# A nanobody interface with an HPt domain-containing protein

## The starting design

The starting design was a 115-residue nanobody, modelled with all three CDR loops against a largely helical face of an HPt domain-containing protein from a Crocinitomicaceae bacterium. Structures and outcomes alike were computed by structure prediction, and none was measured. Residues are numbered sequentially along each chain, without an antibody scheme.

Target sequence: MMQGNTSLVDDLVVHFVNHTPQLIDRFEVSLNAGDWNALFGATQRLMSSFRLLQQTEAIDLLNALNEQQVQIMTVTERSQLCQQLRVAVEEFA

Starting nanobody sequence: QVQLVESGGGLVQAGGSLRLSCAASGFTDPILFMYWYRQAPGKEREWVAAILVAFSSTEYADSVKGRFTISRDNAKNTVYLQMNSLKPEDTAVYYCYVKSSGGYWGQGTQVTVSA

Structure prediction before any mutation:
């Protein structure tokens, strides 16, 4: 039974904080593989998590990605992008 | 039409400061990364600084760390390079570089640091 109180919202947030690092790991695998279809799916799952966590910078980053940009990203750029996503989860927690 | 316009270069004495600007216009795709590079006479173009736009997250070459600061104005699509404690070895043409759906270079602005 859903309850519309602060305790239920806190439980949902704890769940997303605990699982978002796994979503970032899957996103990173897809990004490094250059697999746009898999990356698009991983991006959508991360977007849902970051919206709940109200992480605007992460949402802006994920919204900015397109296939052409992903294809030309260097190893260093991919690593920096993924690290910033992880920092966004840590700063919330 | 994509345009990158650098400004702010000039002649300065060692220990001085300069602020470079790069105004970006005509981009239809979001910009993920903005960069400064430089090229001294007879040398290869080298990376100086980068900013990951969404987070305003910055990175610097070791040779400029602590002296140079990259920043941007979100409202104007303009990136800046604040250069402090300038040295003669900082003398170079400084280039703005923007990654979007492709890579775009500005025409460069000369920085000359006299002893």

In CDR1, Pro30 and Leu32 lay around target Ala64 and Gln69, while Phe33 and Tyr35 met target Glu77. CDR2 stretched from target Glu57 and Leu61 to Gln80 and Gln84. In CDR3, Lys99 formed a salt bridge with target Glu77. Each trial introduced mutations into the best design so far, called the parent, and these were discarded unless stated otherwise.

## CDR2 and the edge of CDR3

Trial 1 combined alanine in place of Leu52, aspartate in place of Ser100 and alanine in place of Gly102. Leu52 had packed against target Gln80 and Gln84, while the other two only grazed the region of target Ile72. The variant was predicted to be a far weaker binder than the parent. No reliable pose emerged; lost leucine packing was a plausible cause, but could not be separated from the other changes.

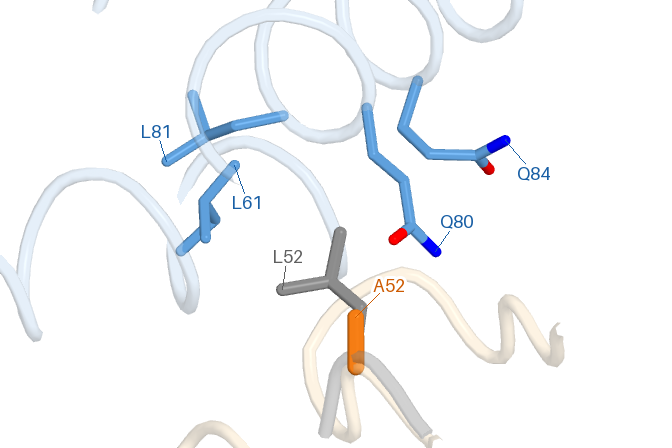
Alanine in place of Leu52, overlaid on the parent's pose near target Leu61, Gln80 and Gln84, with the old side chain gray, the new one orange and target residues blue. Dashes in these pictures mark polar contacts in a single prediction; some don't hold up in repeat predictions, and the text doesn't count them.

Trial 2 put histidine in place of Ala54, which rested on target Asp60 and Leu61. Predicted binding was essentially unchanged. Histidine kept both contacts, suggesting room for a larger residue, while Phe55 gained target Leu85 and Lys99 lost its packing on target Ile72.

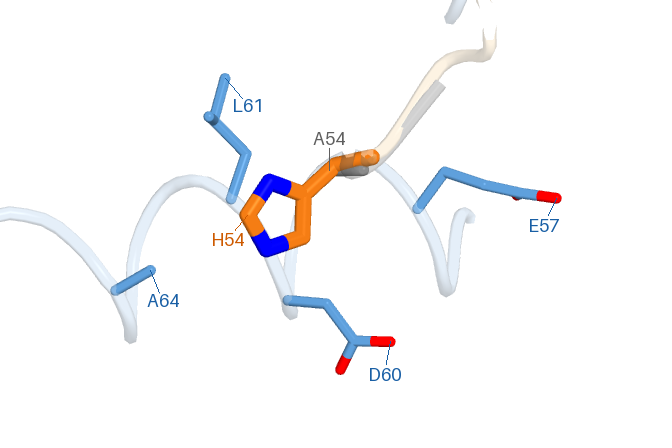
Histidine in place of Ala54, beside target Asp60 and Leu61.

Trial 3 tested proline in place of Ser57, a hydrogen-bonding partner of target Gln84. The variant was modelled as a worse binder than the parent, and had no dependable pose. Proline lacks both a hydroxyl and a backbone NH, so it may have removed polar bonding or distorted the loop.

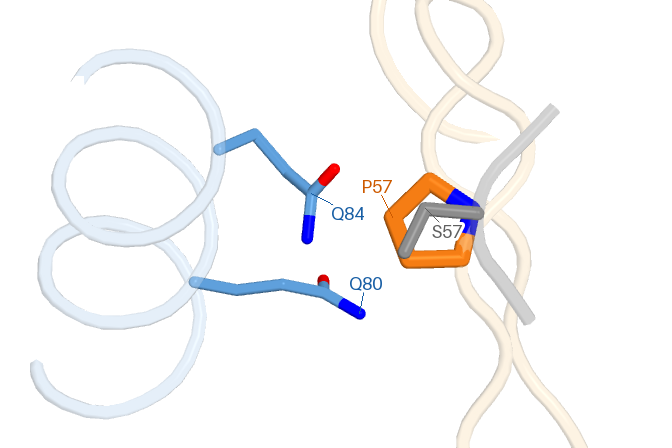
Proline in place of Ser57, near target Gln80 and Gln84.

## The regions around target Glu77 and Leu61

Trial 4 placed arginine in place of Lys99, which, besides its salt bridge, packed on target Ile72 and Glu77 and hydrogen-bonded to the Ile72 backbone. The prediction was weaker binding. Arginine kept everything except the packing on Glu77, so its broader tip may have fitted less closely in this parent.

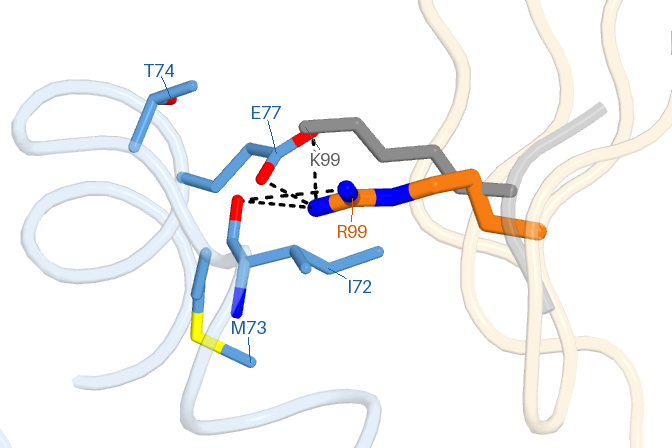
Arginine in place of Lys99, near target Ile72 and Glu77.

Trial 5 introduced tyrosine in place of Phe33, whose ring lay against target Glu77. Against the parent, this was probably the weaker binder. It could not be placed with confidence, and the added hydroxyl may have been hard to accommodate.

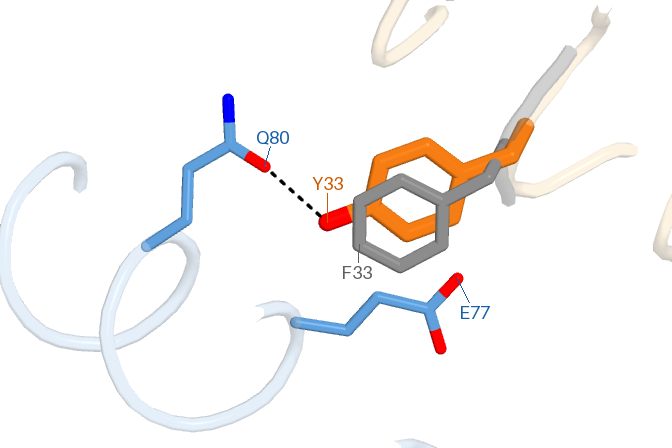
Tyrosine in place of Phe33, beside target Glu77 and Gln80.

Trial 6 combined asparagine in place of Phe33, asparagine in place of Phe55 and valine in place of Gly102. Phe33 had contacted target Glu77, Phe55 had covered target Glu57, Ala58, Leu61 and Gln84, and Gly102 was peripheral. Predicted binding was severely impaired, with no trustworthy pose. Exchanging two aromatic rings for small amides probably removed much of the nonpolar contact, although no single mutation could be blamed.

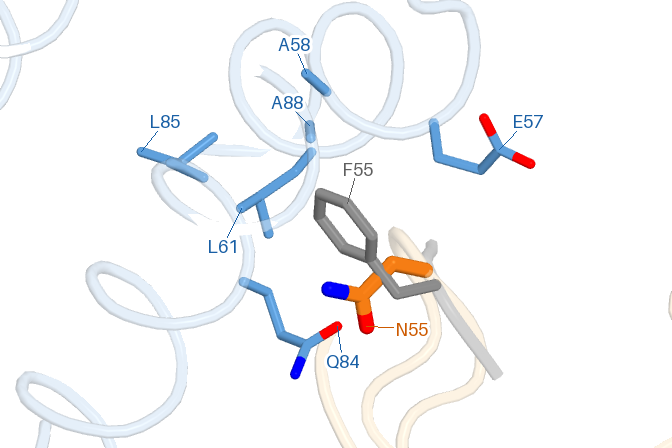
Asparagine in place of Phe55, overlaid on the parent's pose near target Ala58, Leu61 and Gln84.

Trial 7 changed only the ring covering target Ala58 and Leu61, with histidine in place of Phe55. The variant was expected to bind far worse than the parent, and its position was uncertain. A smaller, polar ring seemed a poor substitute on this partly hydrophobic patch.

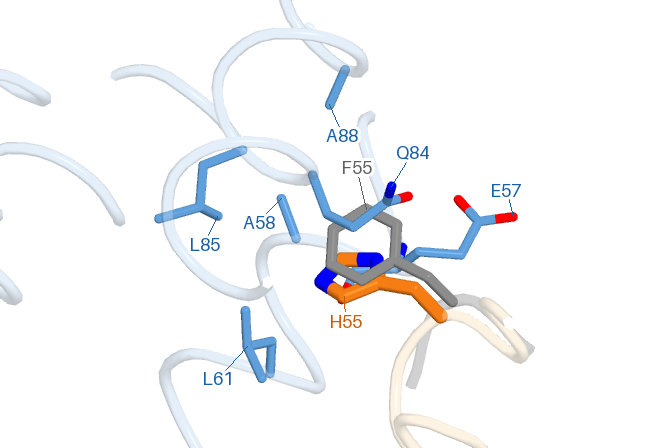
Histidine in place of Phe55, overlaid on the parent's pose near target Ala58, Leu61 and Leu85.

Trial 8 brought together phenylalanine in place of Asp29, isoleucine in place of Leu32 and arginine in place of Lys99. Asp29 had brushed target Asn66, Leu32 had packed on target Ala64, Leu65 and Gln69, and Lys99 had linked target Ile72 and Glu77. The predicted outcome was better binding, and the variant became the parent. Phe29 lightly touched target Asn66, Gln68 and Gln69, and Ile32 added target Met73. Arg99 kept the salt bridge and reached target Thr74, but lacked the backbone hydrogen bond. Since arginine alone had been unfavorable, the gain probably came from CDR1 or from the combination.

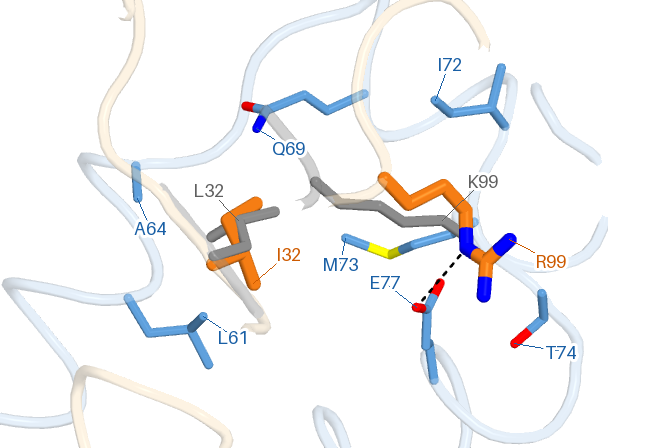
Isoleucine in place of Leu32 and arginine in place of Lys99, near target Ala64, Ile72, Met73 and Glu77.

Trial 9 put histidine in place of Tyr35, which hydrogen-bonded to target Glu77. This was predicted to be a stronger binder than the parent, and replaced it. His35 kept the bond, and Phe55 gained target Leu85. The shorter side chain may have let the surfaces settle together while still offering the carboxylate a donor.

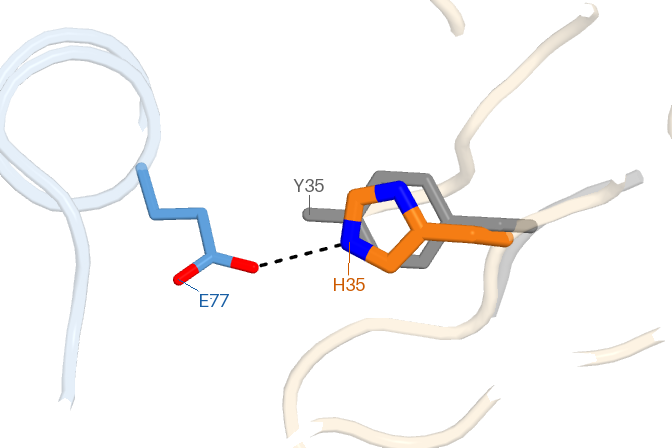
Histidine in place of Tyr35, beside target Glu77.

## Along the helix bearing target Gln80 and Gln84

Trial 10 tested phenylalanine in place of Leu52, which lay on target Gln80 and Gln84. Binding was computed to be greatly impaired, and no convincing pose was found. The rigid ring was perhaps too bulky for the space that leucine filled.

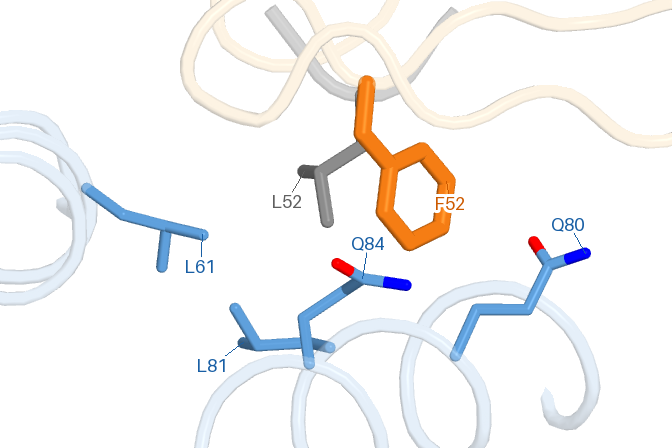
Phenylalanine in place of Leu52, near target Leu61, Gln80 and Gln84.

Trial 11 combined glutamate in place of Leu52, methionine in place of Glu59 and histidine in place of Arg99. The first two positions had packed on target Gln80, with Leu52 also on Gln84, while Arg99 had contacted target Ile72, Thr74 and Glu77. The variant was a much worse predicted binder than the parent, without a reliable pose. A charge at a packing position and the likely loss of the salt bridge were both possible causes.

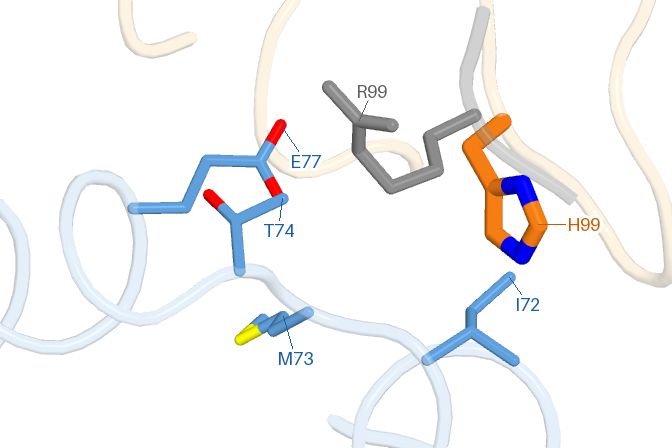
Histidine in place of Arg99, overlaid on the parent's pose near target Ile72, Thr74 and Glu77.

Trial 12 returned to tyrosine in place of Phe33, which now touched target Gln80 as well as Glu77. The prediction was far weaker binding. Tyrosine hydrogen-bonded to the Glu77 backbone but lost Gln80, and Arg99 no longer packed on target Thr74 or Glu77. The new bond apparently did not repay the disturbed packing.

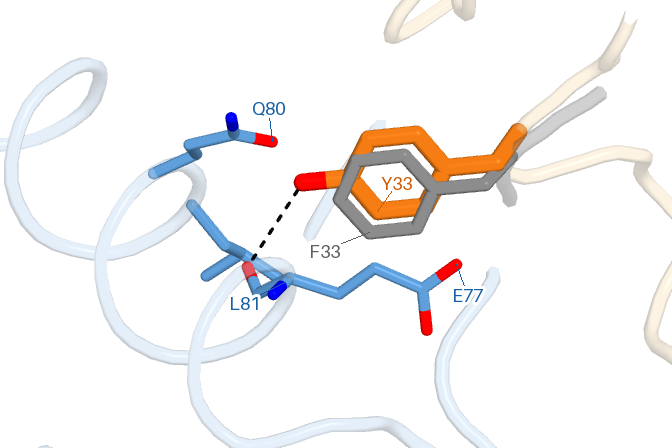
Tyrosine in place of Phe33, near target Glu77, Gln80 and Leu81.

Trial 13 introduced tyrosine in place of Phe55, then covering target Glu57, Ala58, Leu61, Gln84 and Leu85. It was probably a weaker binder than the parent. Tyrosine bonded to the target Ala58 backbone and exchanged Leu85 for Ala88. Leu52 gained target Leu61, but Ile32 lost target Met73 and Ala54 lost target Asp60, suggesting that the hydroxyl shifted the wider fit.

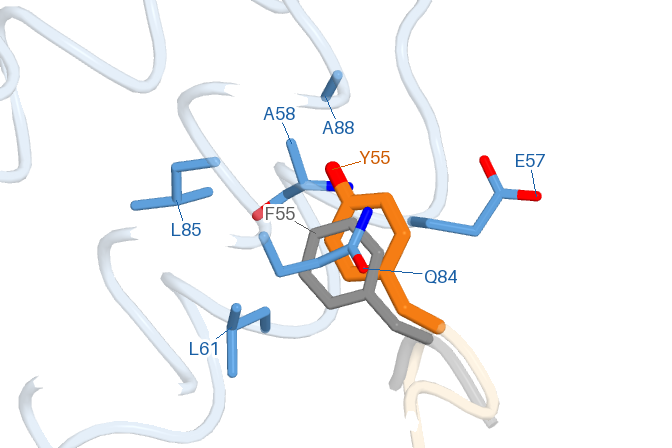
Tyrosine in place of Phe55, near target Ala58, Leu85 and Ala88.

Trial 14 combined leucine in place of Ala54, isoleucine in place of Phe55 and lysine in place of Arg99. The first pair had covered the patch around target Leu61, and Arg99 had paired with target Glu77. Modelled binding was heavily impaired, and the pose was unresolved. Position 54 had tolerated a larger residue and lysine had served before, so the missing ring was the likeliest, though unproven, cause.

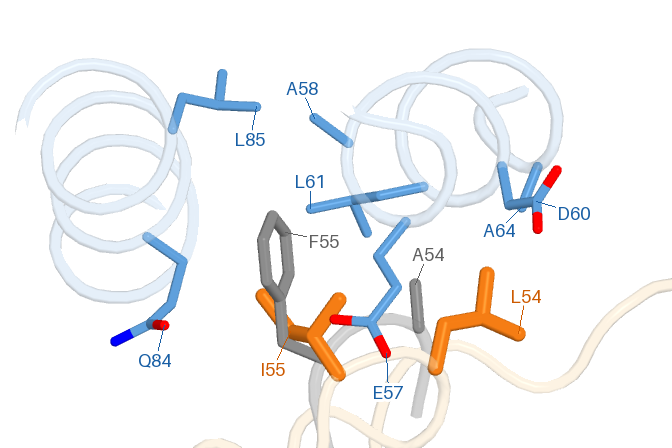
Leucine in place of Ala54 and isoleucine in place of Phe55, near target Asp60, Leu61 and Leu85.

## The loop around target Gln69 and the flanks of CDR2

Trial 15 put leucine in place of Phe29, which by then packed on target Gln68 and Gln69. The variant was predicted to bind far worse than the parent. Leucine merely grazed target Asn66, while Phe55 lost target Leu85 and Arg99 lost target Thr74. New hydrogen bonds from Arg99 and Ser100 to target Ile72 and Gln69 did not compensate, suggesting that the broad ring mattered against the glutamines.

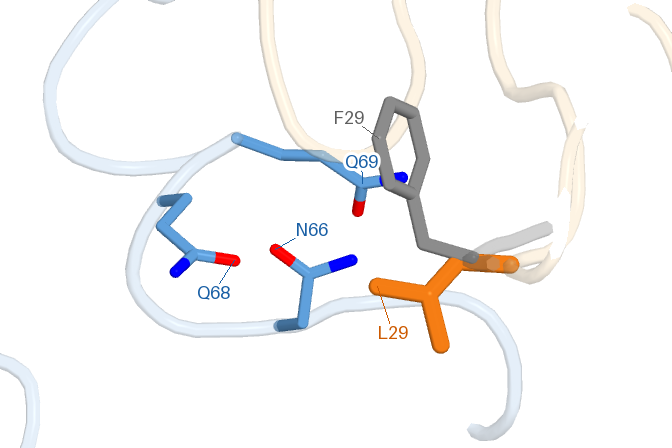
Leucine in place of Phe29, near target Asn66, Gln68 and Gln69.

Trial 16 combined histidine in place of Ser57, asparagine in place of Ser100 and arginine in place of Gly102. Ser57 had hydrogen-bonded to target Gln80 and Gln84, Ser100 had skimmed target Ile72, and Gly102 had no stable contact. The predicted result was improved binding, and all three were carried forward. His57 bonded to both glutamines, Asn100 packed on target Gln69 and Arg102 brushed Ile72, although Arg99 lost its packing on target Glu77. The added contact with Gln69 may have helped, but the credit could not be divided.

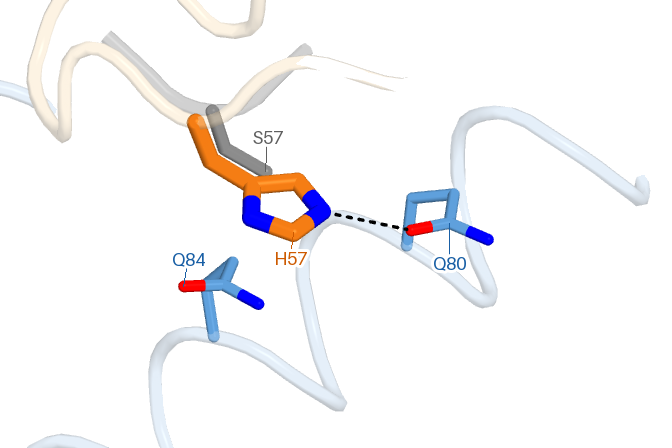
Histidine in place of Ser57, beside target Gln80 and Gln84.

Trial 17 tested tyrosine in place of Pro30, which sat on target Ala64 and made a backbone hydrogen bond to target Gln69. This was predicted to be much the weaker binder, and no credible pose was obtained. Tyrosine may have crowded the site or removed proline's restraint on CDR1.

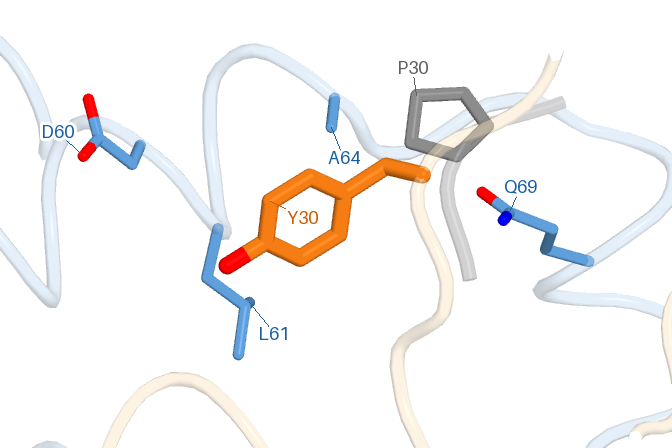
Tyrosine in place of Pro30, near target Ala64 and Gln69.

Trial 18 combined tryptophan in place of Phe55, tyrosine in place of Asn100 and glutamate in place of Ser101. These positions had respectively covered the target Leu61 patch, packed on target Gln69, and grazed target Gln68 and Ile72. Predicted binding was sharply impaired. Yet Trp55 added target Ala88, Tyr100 kept Gln69, Glu101 packed on Gln68 and Ile32 gained a backbone bond to Gln69. The contacts did not explain the decline.

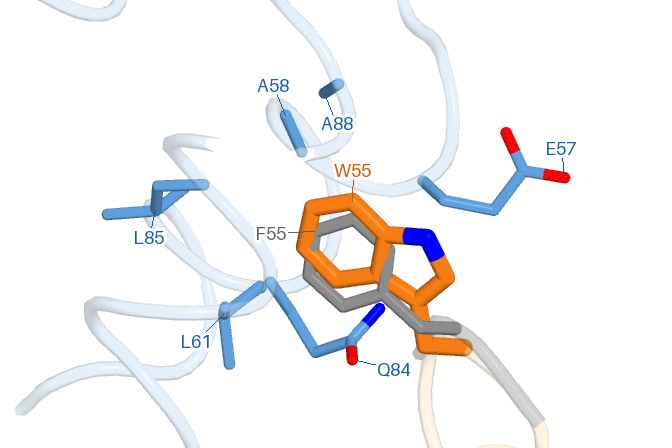
Tryptophan in place of Phe55, near target Leu61, Leu85 and Ala88.

Trial 19 introduced glycine in place of Asn100, which lay against target Gln69. The variant was modelled as a far worse binder than the parent. Glycine made only glancing contacts, Phe29 lost target Gln68 and Ile32 lost target Met73, although Arg99 regained packing on target Glu77. Removing the side chain probably loosened CDR3 and the adjoining CDR1 contacts.

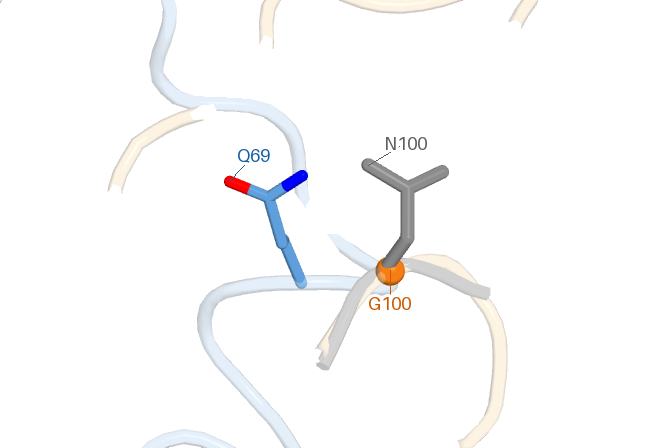
Glycine in place of Asn100, beside target Gln69.

## What the target wants from a binder

The best design came from trial 16 and differed from the start by Phe29, Ile32, His35, His57, Arg99, Asn100 and Arg102. Its interface was modelled with confidence, and it was predicted to bind far better than the starting design.

Final nanobody sequence: QVQLVESGGGLVQAGGSLRLSCAASGFTFPIIFMHWYRQAPGKEREWVAAILVAFSHTEYADSVKGRFTISRDNAKNTVYLQMNSLKPEDTAVYYCYVRNSRGYWGQGTQVTVSA

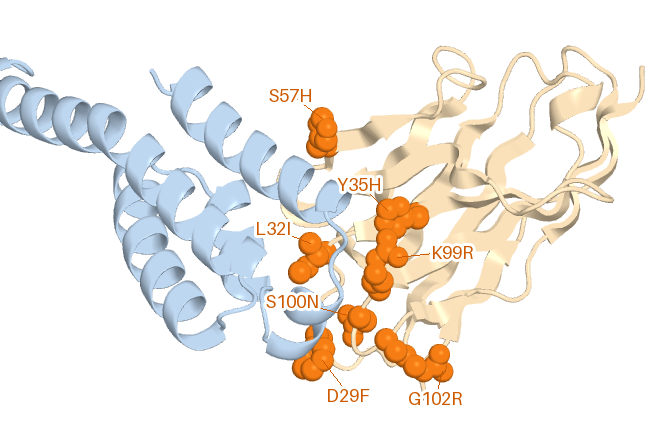
The final complex, with the target pale blue, the binder pale orange and the side chains that differ from the start as orange spheres.

The predictions favored closely fitted nonpolar side chains: Phe55 over target Ala58, Leu61 and Leu85, Leu52 against target Gln84, and Phe33 against target Glu77 and Gln80. Around target Ala64 and Gln69, they favored an aromatic ring at binder position 29, proline at 30 and an aliphatic residue at 32, with Asn100 alongside. Target Glu77 was best served by a short hydrogen-bond donor at 35 and a long cation at 99, though arginine was never shown to be superior to lysine. Position 57 suited a polar partner for target Gln80 and Gln84, and position 54 accepted alanine or histidine.

The predictions argued against hydroxyls on the rings at 33 and 55, histidine at 55, large rings at 30 and 52, leucine at 29, proline at 57 and glycine at 100. On this surface, they favored preserving the existing packing over gaining a hydrogen bond at its expense.